# Side-chain replacements in a nanobody designed against a RelE/ParE family toxin

Target, a bacterial type II toxin-antitoxin system RelE/ParE family toxin: MSLPVRTTRESDEQIRQIDDWWRTNRPTAPDLFLHELTTAFEIIGDAPYIGRAYRRSPIPATRRFLLAACRYHVYYVPQTSDVIVLAVWHARRGAGPPLRVS

Starting nanobody, numbered sequentially along the chain: QVQLVESGGGLVQVGGSLRLSCVVSGSVSFPALMGWYRQAPGKRREMVADIRVFGNINYAGSVKGRFTISRDNAKKTSYLQMNNVKPEDTGVYYCRLLAAKSYWGQGTQVTVSS

Computed backbone of the complex, before any changes:
């Protein structure tokens, strides 16, 4: 049984910005980011604990899943009836995403 | 089991209008992109317009201001409104849905006559 995957206002905006950047700066594979993201959401919905625990988050149970080709992480929290995507953030951006409680 | 079916193609006079529809059947858990592409004889298939997840819309430069893409999520349908058509708009128009897989329709012919 697959859990629905939901996004937040913040992760929506991050996804939009990354997709816009990818289309502009990777024109030979302009849809790669969205393709990996949709695949990741399907995987996370099917297996919510597949990502690595991310202990730097102020939000308990935060996990991190790598989009291997485009090199972004999906930060998310499995819940009883769904999965909440908190952020999408480049893997090599050292500070990590600005995660918040609320 | 996902299928895309285009309709609304046909013959249209230069300067006229035509509305294409694409109905999605089957279940898709996260549709990241819904779009329209076209292919003229002897040319590569090119993007015409798409709607990205969260509503971003992109148009090819050659159709901007003349074509409008929209969707009706309840009917699982994408629309391409073609206004002020030109001879170079002639071709086969394909609907695309990008999710975990990329899905394509069979195409609908649009012919612009003078």
């Amino acid at each position: 049984m697959s859990l629905p995957v939901r996004t937040t206002r913040e992760s929506d905006e991050q996804i939009r910005q990354i997709d816009d950047w990818w289309r502009t700066n990777r024109p030979t594979a302009p849809d790669l980011f969205l393709h990996e993201l949709t695949t990741a959401f399907e995987i996370i919905g099917d297996a919510p604990y597949i990502g690595r625990a991310y202990r730097r988050s102020p939000i308990p149970a935060t996990r991190r899943f790598l989009l291997a080709a485009c090199r972004y992480h999906v930060y998310y929290v499995p819940q009883t009836s769904d999965v909440i995507v908190l952020a999408v953030w480049h893997a090599r951006r050292g500070a990590g995403p600005p995660l918040r409680v609320s | 089991q996902v299928q895309l079916v285009e309709s609304g193609g046909g013959l249209v006079q230069v300067g006229g209008s035509l509305r294409l529809s694409c109905v999605v059947s089957g279940s898709v858990s996260f549709p990241a992109l819904m779009g329209w592409y076209r292919q003229a004889p002897g040319k590569r298939r090119e993007m015409v317009a798409d709607i990205r997840v969260f509503g971003n819309i992109n148009y090819a430069g050659s159709v901007k201001g003349r074509f409008t893409i929209s969707r009706d999520n309840a009917k699982k349908t994408s629309y391409l409104q073609m206004n002020n058509v030109k001879p170079e708009d002639t071709g086969v128009y394909y609907c695309r849905l990008l999710a975990a897989k990329s899905y394509w329709g069979q195409g609908t012919q649009v012919t612009v006559s003078s």

All structures and binding effects described here were computed; none were measured.

## Trial 1: Asn58 to Glu

With Asn58 replaced by Glu, the predicted verdict for binding was impairment. In the binder's CDR2, Asn58 had rested against target Arg23, and Glu formed a salt bridge with it. However, binder Arg52 lost its salt bridge to target Asp31, so the new ion pair may have cost a more useful one. The starting design remained the parent sequence.

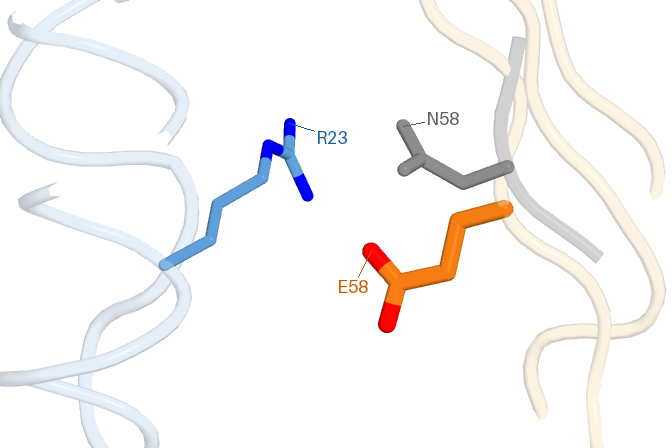
Asn58 to Glu beside target Arg23, with the old side chain gray, the new one orange and target residues blue. Dashes in these pictures mark polar contacts in a single prediction; the text counts only contacts that most of the models share.

## Trial 2: Phe30 to Trp, Leu33 to Gln and Asn56 to Ser

In this variant, predicted recognition of the target was far poorer. Phe30 in CDR1 had lain against target Thr38 and Phe41, and Leu33 had grazed target Asp31. Asn56 in CDR2 had contacted target Arg16 and hydrogen-bonded to Asp20. The variant could not be placed reliably on the target, so its contacts were unknown and no single replacement could be blamed. None was kept.

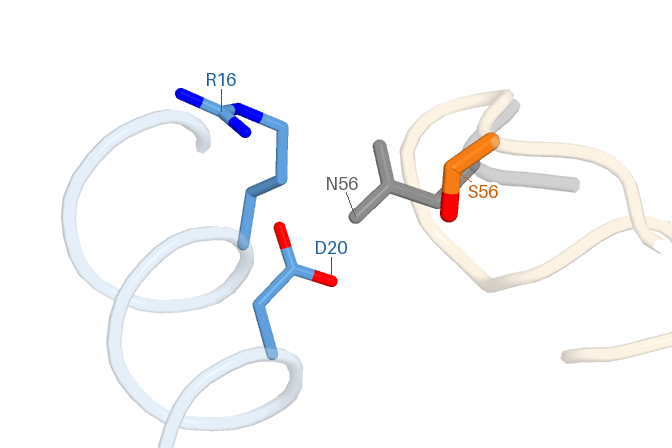
Asn56 to Ser, with target Arg16 and Asp20.

## Trial 3: Phe30 to Ser and Leu33 to Ile

This pair was predicted to be strongly unfavorable for binding. Ser removed the ring that had met target Thr38 and Phe41, while Ile put a branch next to the CDR1 backbone. Either could have unsettled the loop, but no dependable complex emerged to tell them apart. The parent sequence stood.

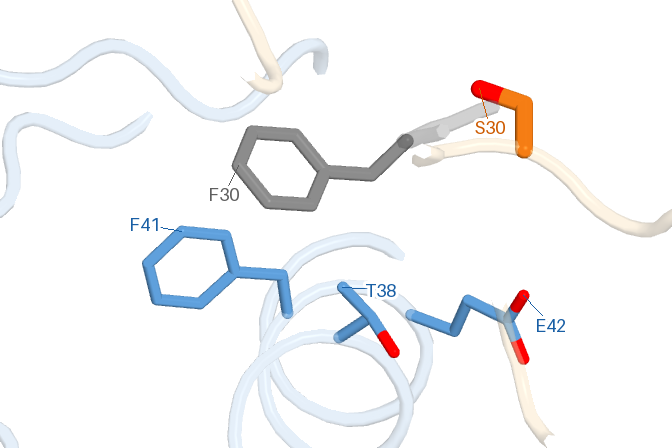
Phe30 to Ser, with target Thr38, Phe41 and Glu42.

## Trial 4: Ala32 to Trp, Asn58 to Trp and Arg96 to Lys

For binding to the target, this combination was computed to be highly detrimental. Ala32 had touched target Leu34, Asn58 had touched target Arg23, and Arg96 in CDR3 had paired with target Asp31. Two large rings may have crowded the interface, and Lys offers fewer hydrogen bonds than Arg. Without a credible bound structure, both ideas remained conjecture. The variant was dropped.

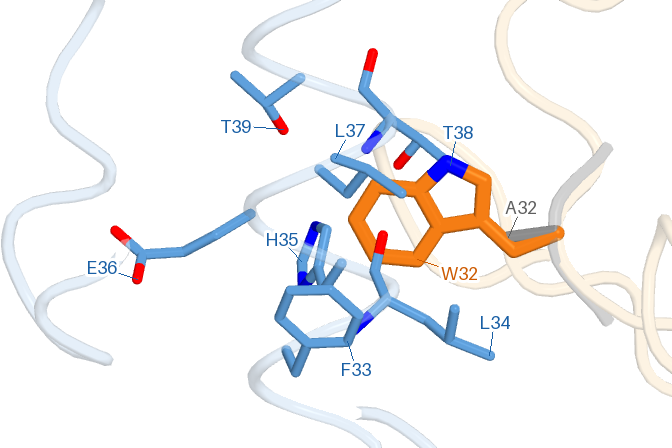
Ala32 to Trp, laid onto the parent sequence's pose, with target residues Phe33 through Thr39.

## Trial 5: Phe30 to Asn, Pro31 to Ile and Asn56 to Val

Modelled against the target, this variant gave a gain in affinity. Asn30 kept Phe30's contact with target Phe41 and made a backbone-mediated hydrogen bond with target Thr38. Neither Pro nor Ile at position 31 touched the target consistently. Val56 stayed against target Arg16 but gave up the hydrogen bond to Asp20.

Elsewhere, binder Arg52 gained a hydrogen bond to the backbone of target Pro30, and binder Ala99 lost its backbone bond to Thr38. Credit could not be divided, although neither the ring at position 30 nor the Asp20 bond appeared indispensable. All three replacements entered the parent sequence.

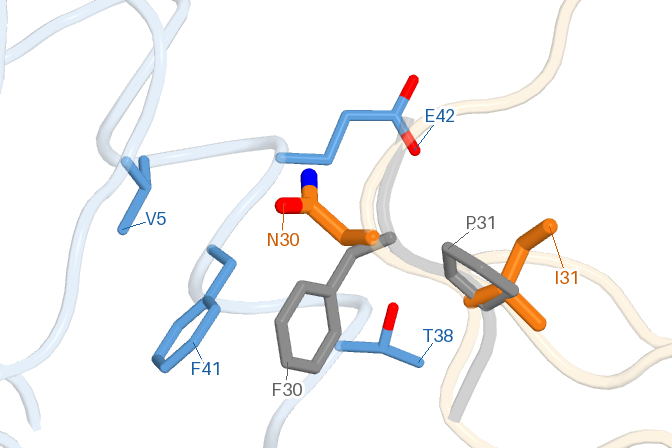
Phe30 to Asn and Pro31 to Ile, with target Val5, Thr38, Phe41 and Glu42.

## Trial 6: Ala32 to Gly

When Ala32 to Gly was introduced, the computed verdict for binding was improvement. The Ala methyl had pressed against target Leu34 and Thr38, which Gly only brushed. Binder Leu98 gained contact with Leu34, and the backbone bond from Ala99 to Thr38 returned, while Asn30 lost its own bond to Thr38. Removing the methyl may have let CDR3 settle better against the target helix. Gly32 was carried forward.

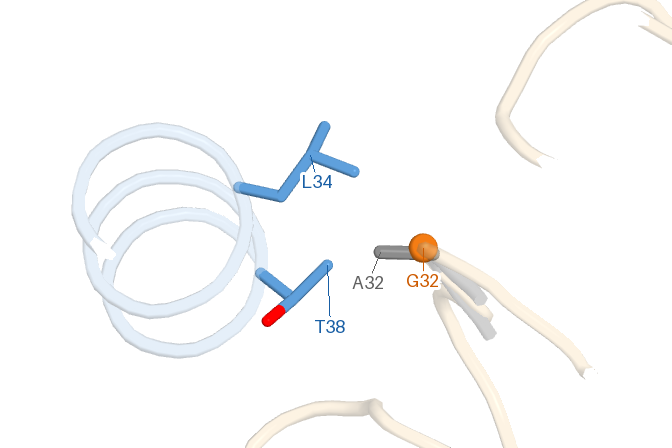
Ala32 to Gly, with target Leu34 and Thr38.

## Trial 7: Asn30 to Gly, Arg96 to His and Leu98 to His

In this triple variant, modelled recognition of the target was much poorer, and the binding orientation was unresolved. Asn30 had contacted target Phe41, Arg96 had paired with target Asp31, and Leu98 had lain against target Leu34 and His35. His is shorter than Arg and mostly uncharged, and it is more polar than Leu, so both CDR3 contacts may have suffered. Gly30 could also have contributed. The parent sequence was retained.

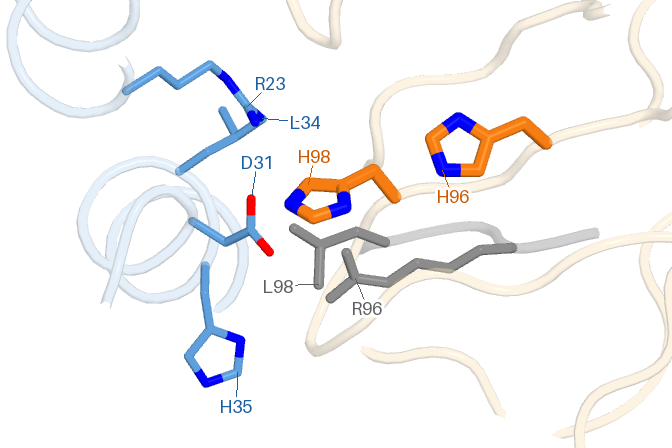
Leu98 to His and Arg96 to His, with target Arg23, Asp31, Leu34 and His35.

## Trial 8: Phe54 to Ile

Phe54 to Ile was predicted to be very unfavorable for binding. The CDR2 ring had spanned target Asp12, Ile15 and Arg16, whereas Ile reached only Asp12 and Arg16. Binder Val53 and Leu98 also lost contact with target Leu34, and Ala100 lost a backbone hydrogen bond to target Thr39. Hydrophobicity alone was apparently insufficient here: the ring's reach to Ile15 may have helped seat the whole binder. Phe54 stayed.

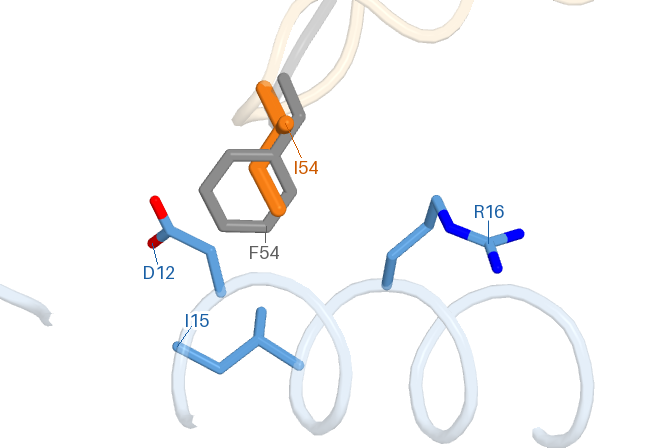
Phe54 to Ile, with target Asp12, Ile15 and Arg16.

## Trial 9: Val53 to Ile and Ser102 to Asp

For predicted binding to the target, this pair was beneficial. Ile53 in CDR2 contacted target Leu34, as Val had, and position 102 in CDR3 made no lasting contact before or after. Binder Phe54 lost contact with target Arg16, and Leu98 with Leu34. The extra carbon of Ile may have suited its hydrophobic neighbor, but the contacts did not explain the gain, and neither replacement was tested alone. Both joined the parent sequence.

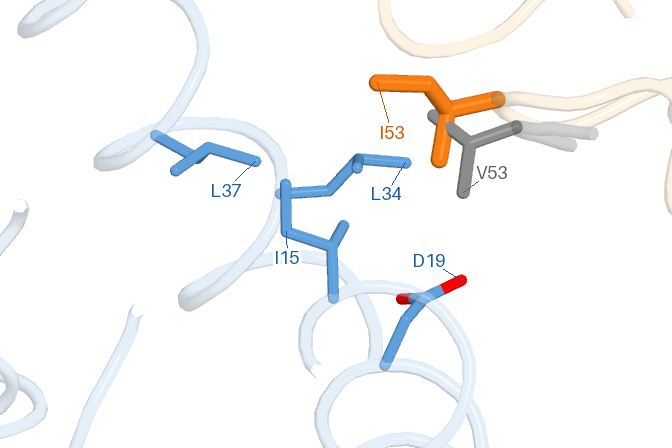
Val53 to Ile, with target Ile15, Asp19, Leu34 and Leu37.

## Trial 10: Gly32 to Ala

Modelled against the target, the Gly32 to Ala variant showed a loss in affinity. The restored methyl again pressed on target Leu34 and Thr38. Binder Leu33 shifted from target Leu34 to Asp31, the Ala99 backbone bond moved from target Thr38 to His35, and Ala100 lost contact with target Glu42. Together with trial 6, this suggested that even a methyl here displaced neighboring residues from better positions. Gly32 was retained.

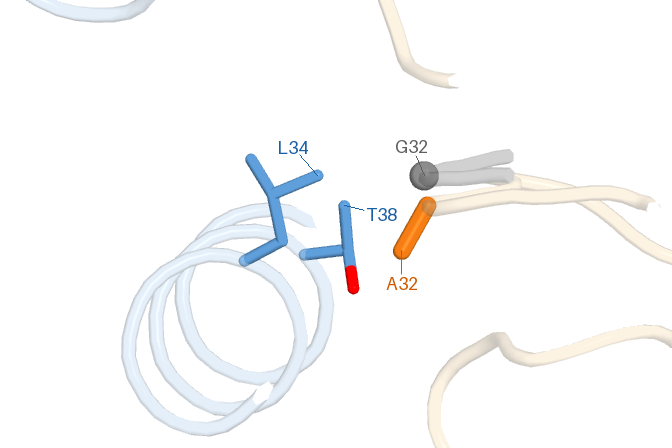
Gly32 to Ala, with target Leu34 and Thr38.

## Trial 11: Leu98 to Tyr

With Leu98 replaced by Tyr, the predicted verdict for binding was severe impairment. Leu had rested on target His35. Tyr kept that contact, added a hydrogen bond to His35 and reached target Asp31, but binder Ala100 lost contact with target Glu42. The larger ring may have shifted CDR3 at a cost that its new contacts could not repay. Leu98 stayed.

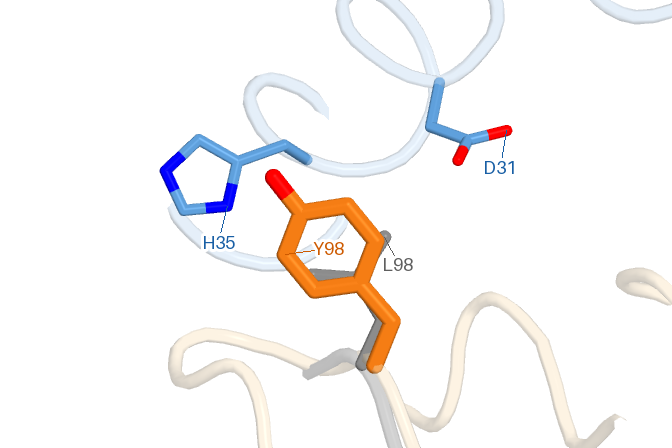
Leu98 to Tyr, with target Asp31 and His35.

## Trial 12: Asn30 to Asp and Arg52 to Lys

In this variant, computed recognition of the target was far poorer, with no trustworthy bound arrangement. In the parent sequence, Asn30 touched target Phe41 and hydrogen-bonded to Glu42, which Asp might repel. Arg52 formed salt bridges with target Asp19 and Asp31 and lay against Leu34 and the like-charged Arg23. Lys kept the charge but lacked the broad guanidinium group suited to bridging two carboxylates. Either replacement could have been responsible, and neither was kept.

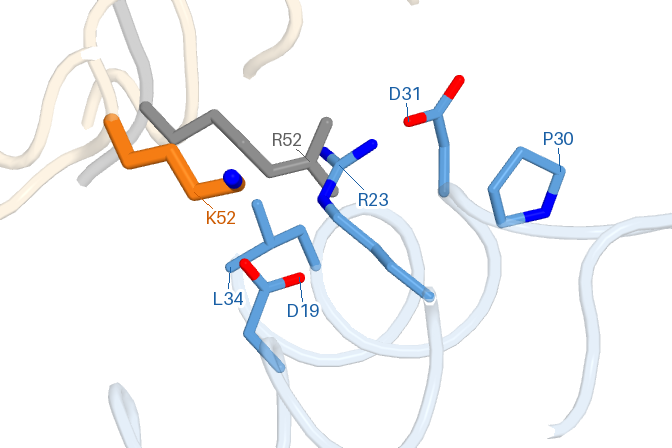
Arg52 to Lys, with target Asp19, Arg23, Pro30, Asp31 and Leu34.

## Trial 13: Leu33 to Thr, Arg52 to Pro and Ala99 to Gly

These replacements together were predicted to be highly unfavorable for binding. Thr shortened the side chain that had met target Leu34, and Pro could form neither of Arg52's salt bridges. Gly may have loosened the backbone where Ala99 had bonded to target Thr38. The complex was too uncertain to separate these effects, and the parent sequence was unchanged.

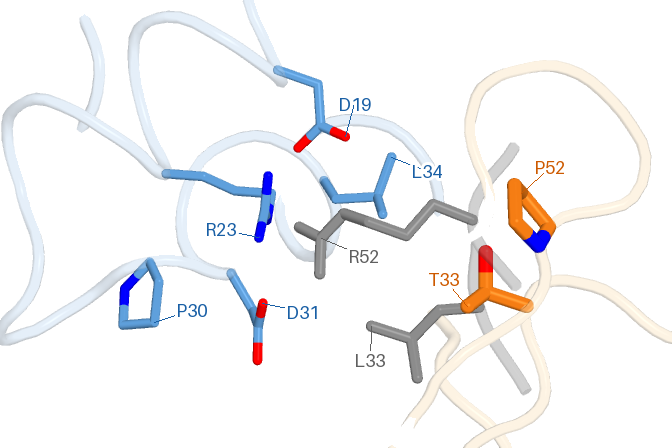
Arg52 to Pro and Leu33 to Thr, laid onto the parent sequence's pose, with target Asp19, Arg23, Pro30, Asp31 and Leu34.

## Trial 14: Ser29 to Leu, Asn30 to Asp and Gly32 to Arg

For binding to the target, this CDR1 combination was modelled as strongly detrimental. Ser29 had only skimmed target Glu42. Asp30 brought a negative charge to a position that had hydrogen-bonded to that glutamate, and Arg32 added bulk near target Leu34 and Thr38, where even Ala had been disfavored. Repulsion and crowding were plausible, but no reliable structure supported either. The variant was set aside.

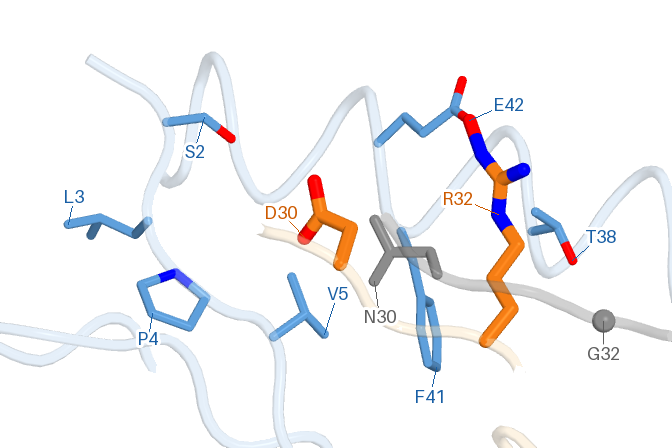
Asn30 to Asp and Gly32 to Arg, with target Ser2 through Val5, Thr38, Phe41 and Glu42.

## Trial 15: Asn30 to Arg, Arg52 to Gly and Val56 to Leu

Modelled against the target, this variant showed a large loss in affinity and no settled binding mode. Arg30 could in principle have paired with target Glu42, and Leu56 enlarged the side chain beside target Arg16. Gly52 removed the group that had bridged target Asp19 and Asp31, a likely but unproven cause. The parent sequence stood.

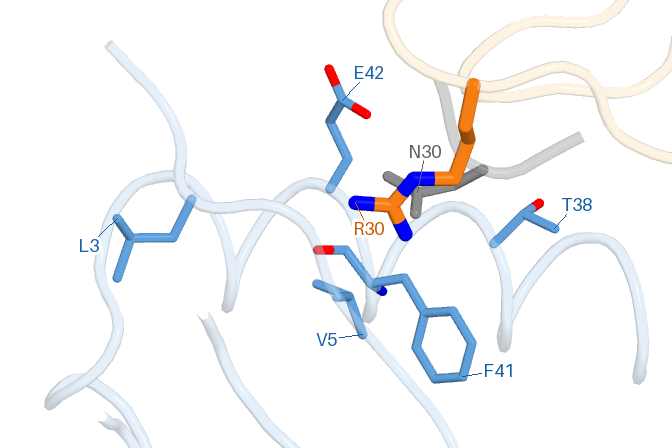
Asn30 to Arg, laid onto the parent sequence's pose, with target Leu3, Val5, Thr38, Phe41 and Glu42.

## Trial 16: Lys101 to Leu

When Lys101 to Leu was introduced, the predicted verdict for binding was essentially no change. Both side chains at this CDR3 position made only glancing contact with target His35, so the charge probably mattered little. Lys101 was retained.

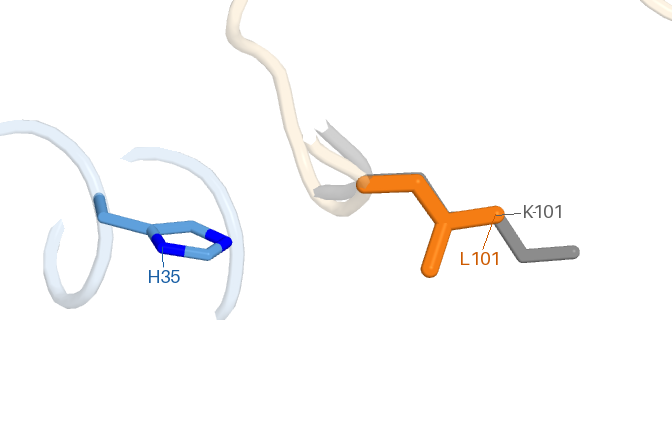
Lys101 to Leu, with target His35.

## The resulting design

The best design was the parent sequence established in trial 9: QVQLVESGGGLVQVGGSLRLSCVVSGSVSNIGLMGWYRQAPGKRREMVADIRIFGVINYAGSVKGRFTISRDNAKKTSYLQMNNVKPEDTGVYYCRLLAAKDYWGQGTQVTVSS

It carried Phe30 to Asn, Pro31 to Ile, Ala32 to Gly, Val53 to Ile, Asn56 to Val and Ser102 to Asp. Its predicted binding was far better than that of the starting design, and its interface was modelled with confidence.

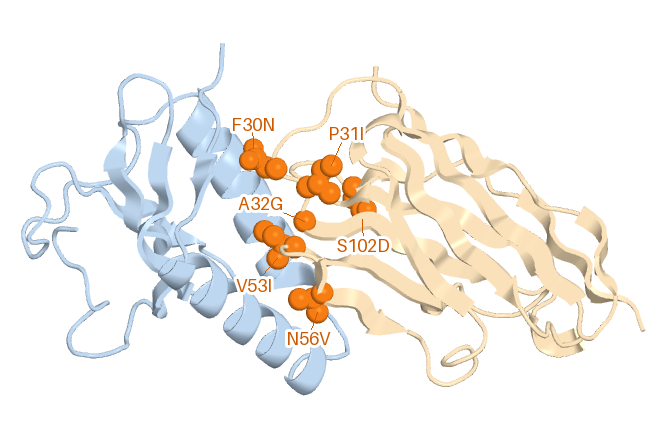
The whole final complex, with the target pale blue, the binder pale orange and side chains that differ from the start as orange spheres.

## What the predictions favored for this target

The predictions favored a binder lying across a largely helical surface. Binder Arg52 paired with target Asp19 and Asp31, and Arg96 also paired with Asp31. Every variant lacking either arginine fared far worse, although each carried other replacements too. Hydrophobic Leu33 and Ile53 covered target Leu34, while the CDR3 backbone at Ala99 and Ala100 hydrogen-bonded to target Thr38 and His35.

Single replacements gave the clearest preferences: aromatic Phe over Ile at binder position 54, against target Ile15; Gly over Ala at 32; Leu over the larger Tyr at 98; and neutral Asn over Glu at 58, beside target Arg23. Asn30 near target Phe41 and Glu42, and Val56 on target Arg16, were supported only in combination. Position 101 accepted either Lys or Leu.

The changes to avoid were added bulk at positions 32 and 98, loss of the ring at 54 and, less certainly, removal of either arginine. A new salt bridge or hydrogen bond did not ensure better predicted binding when contacts elsewhere were lost.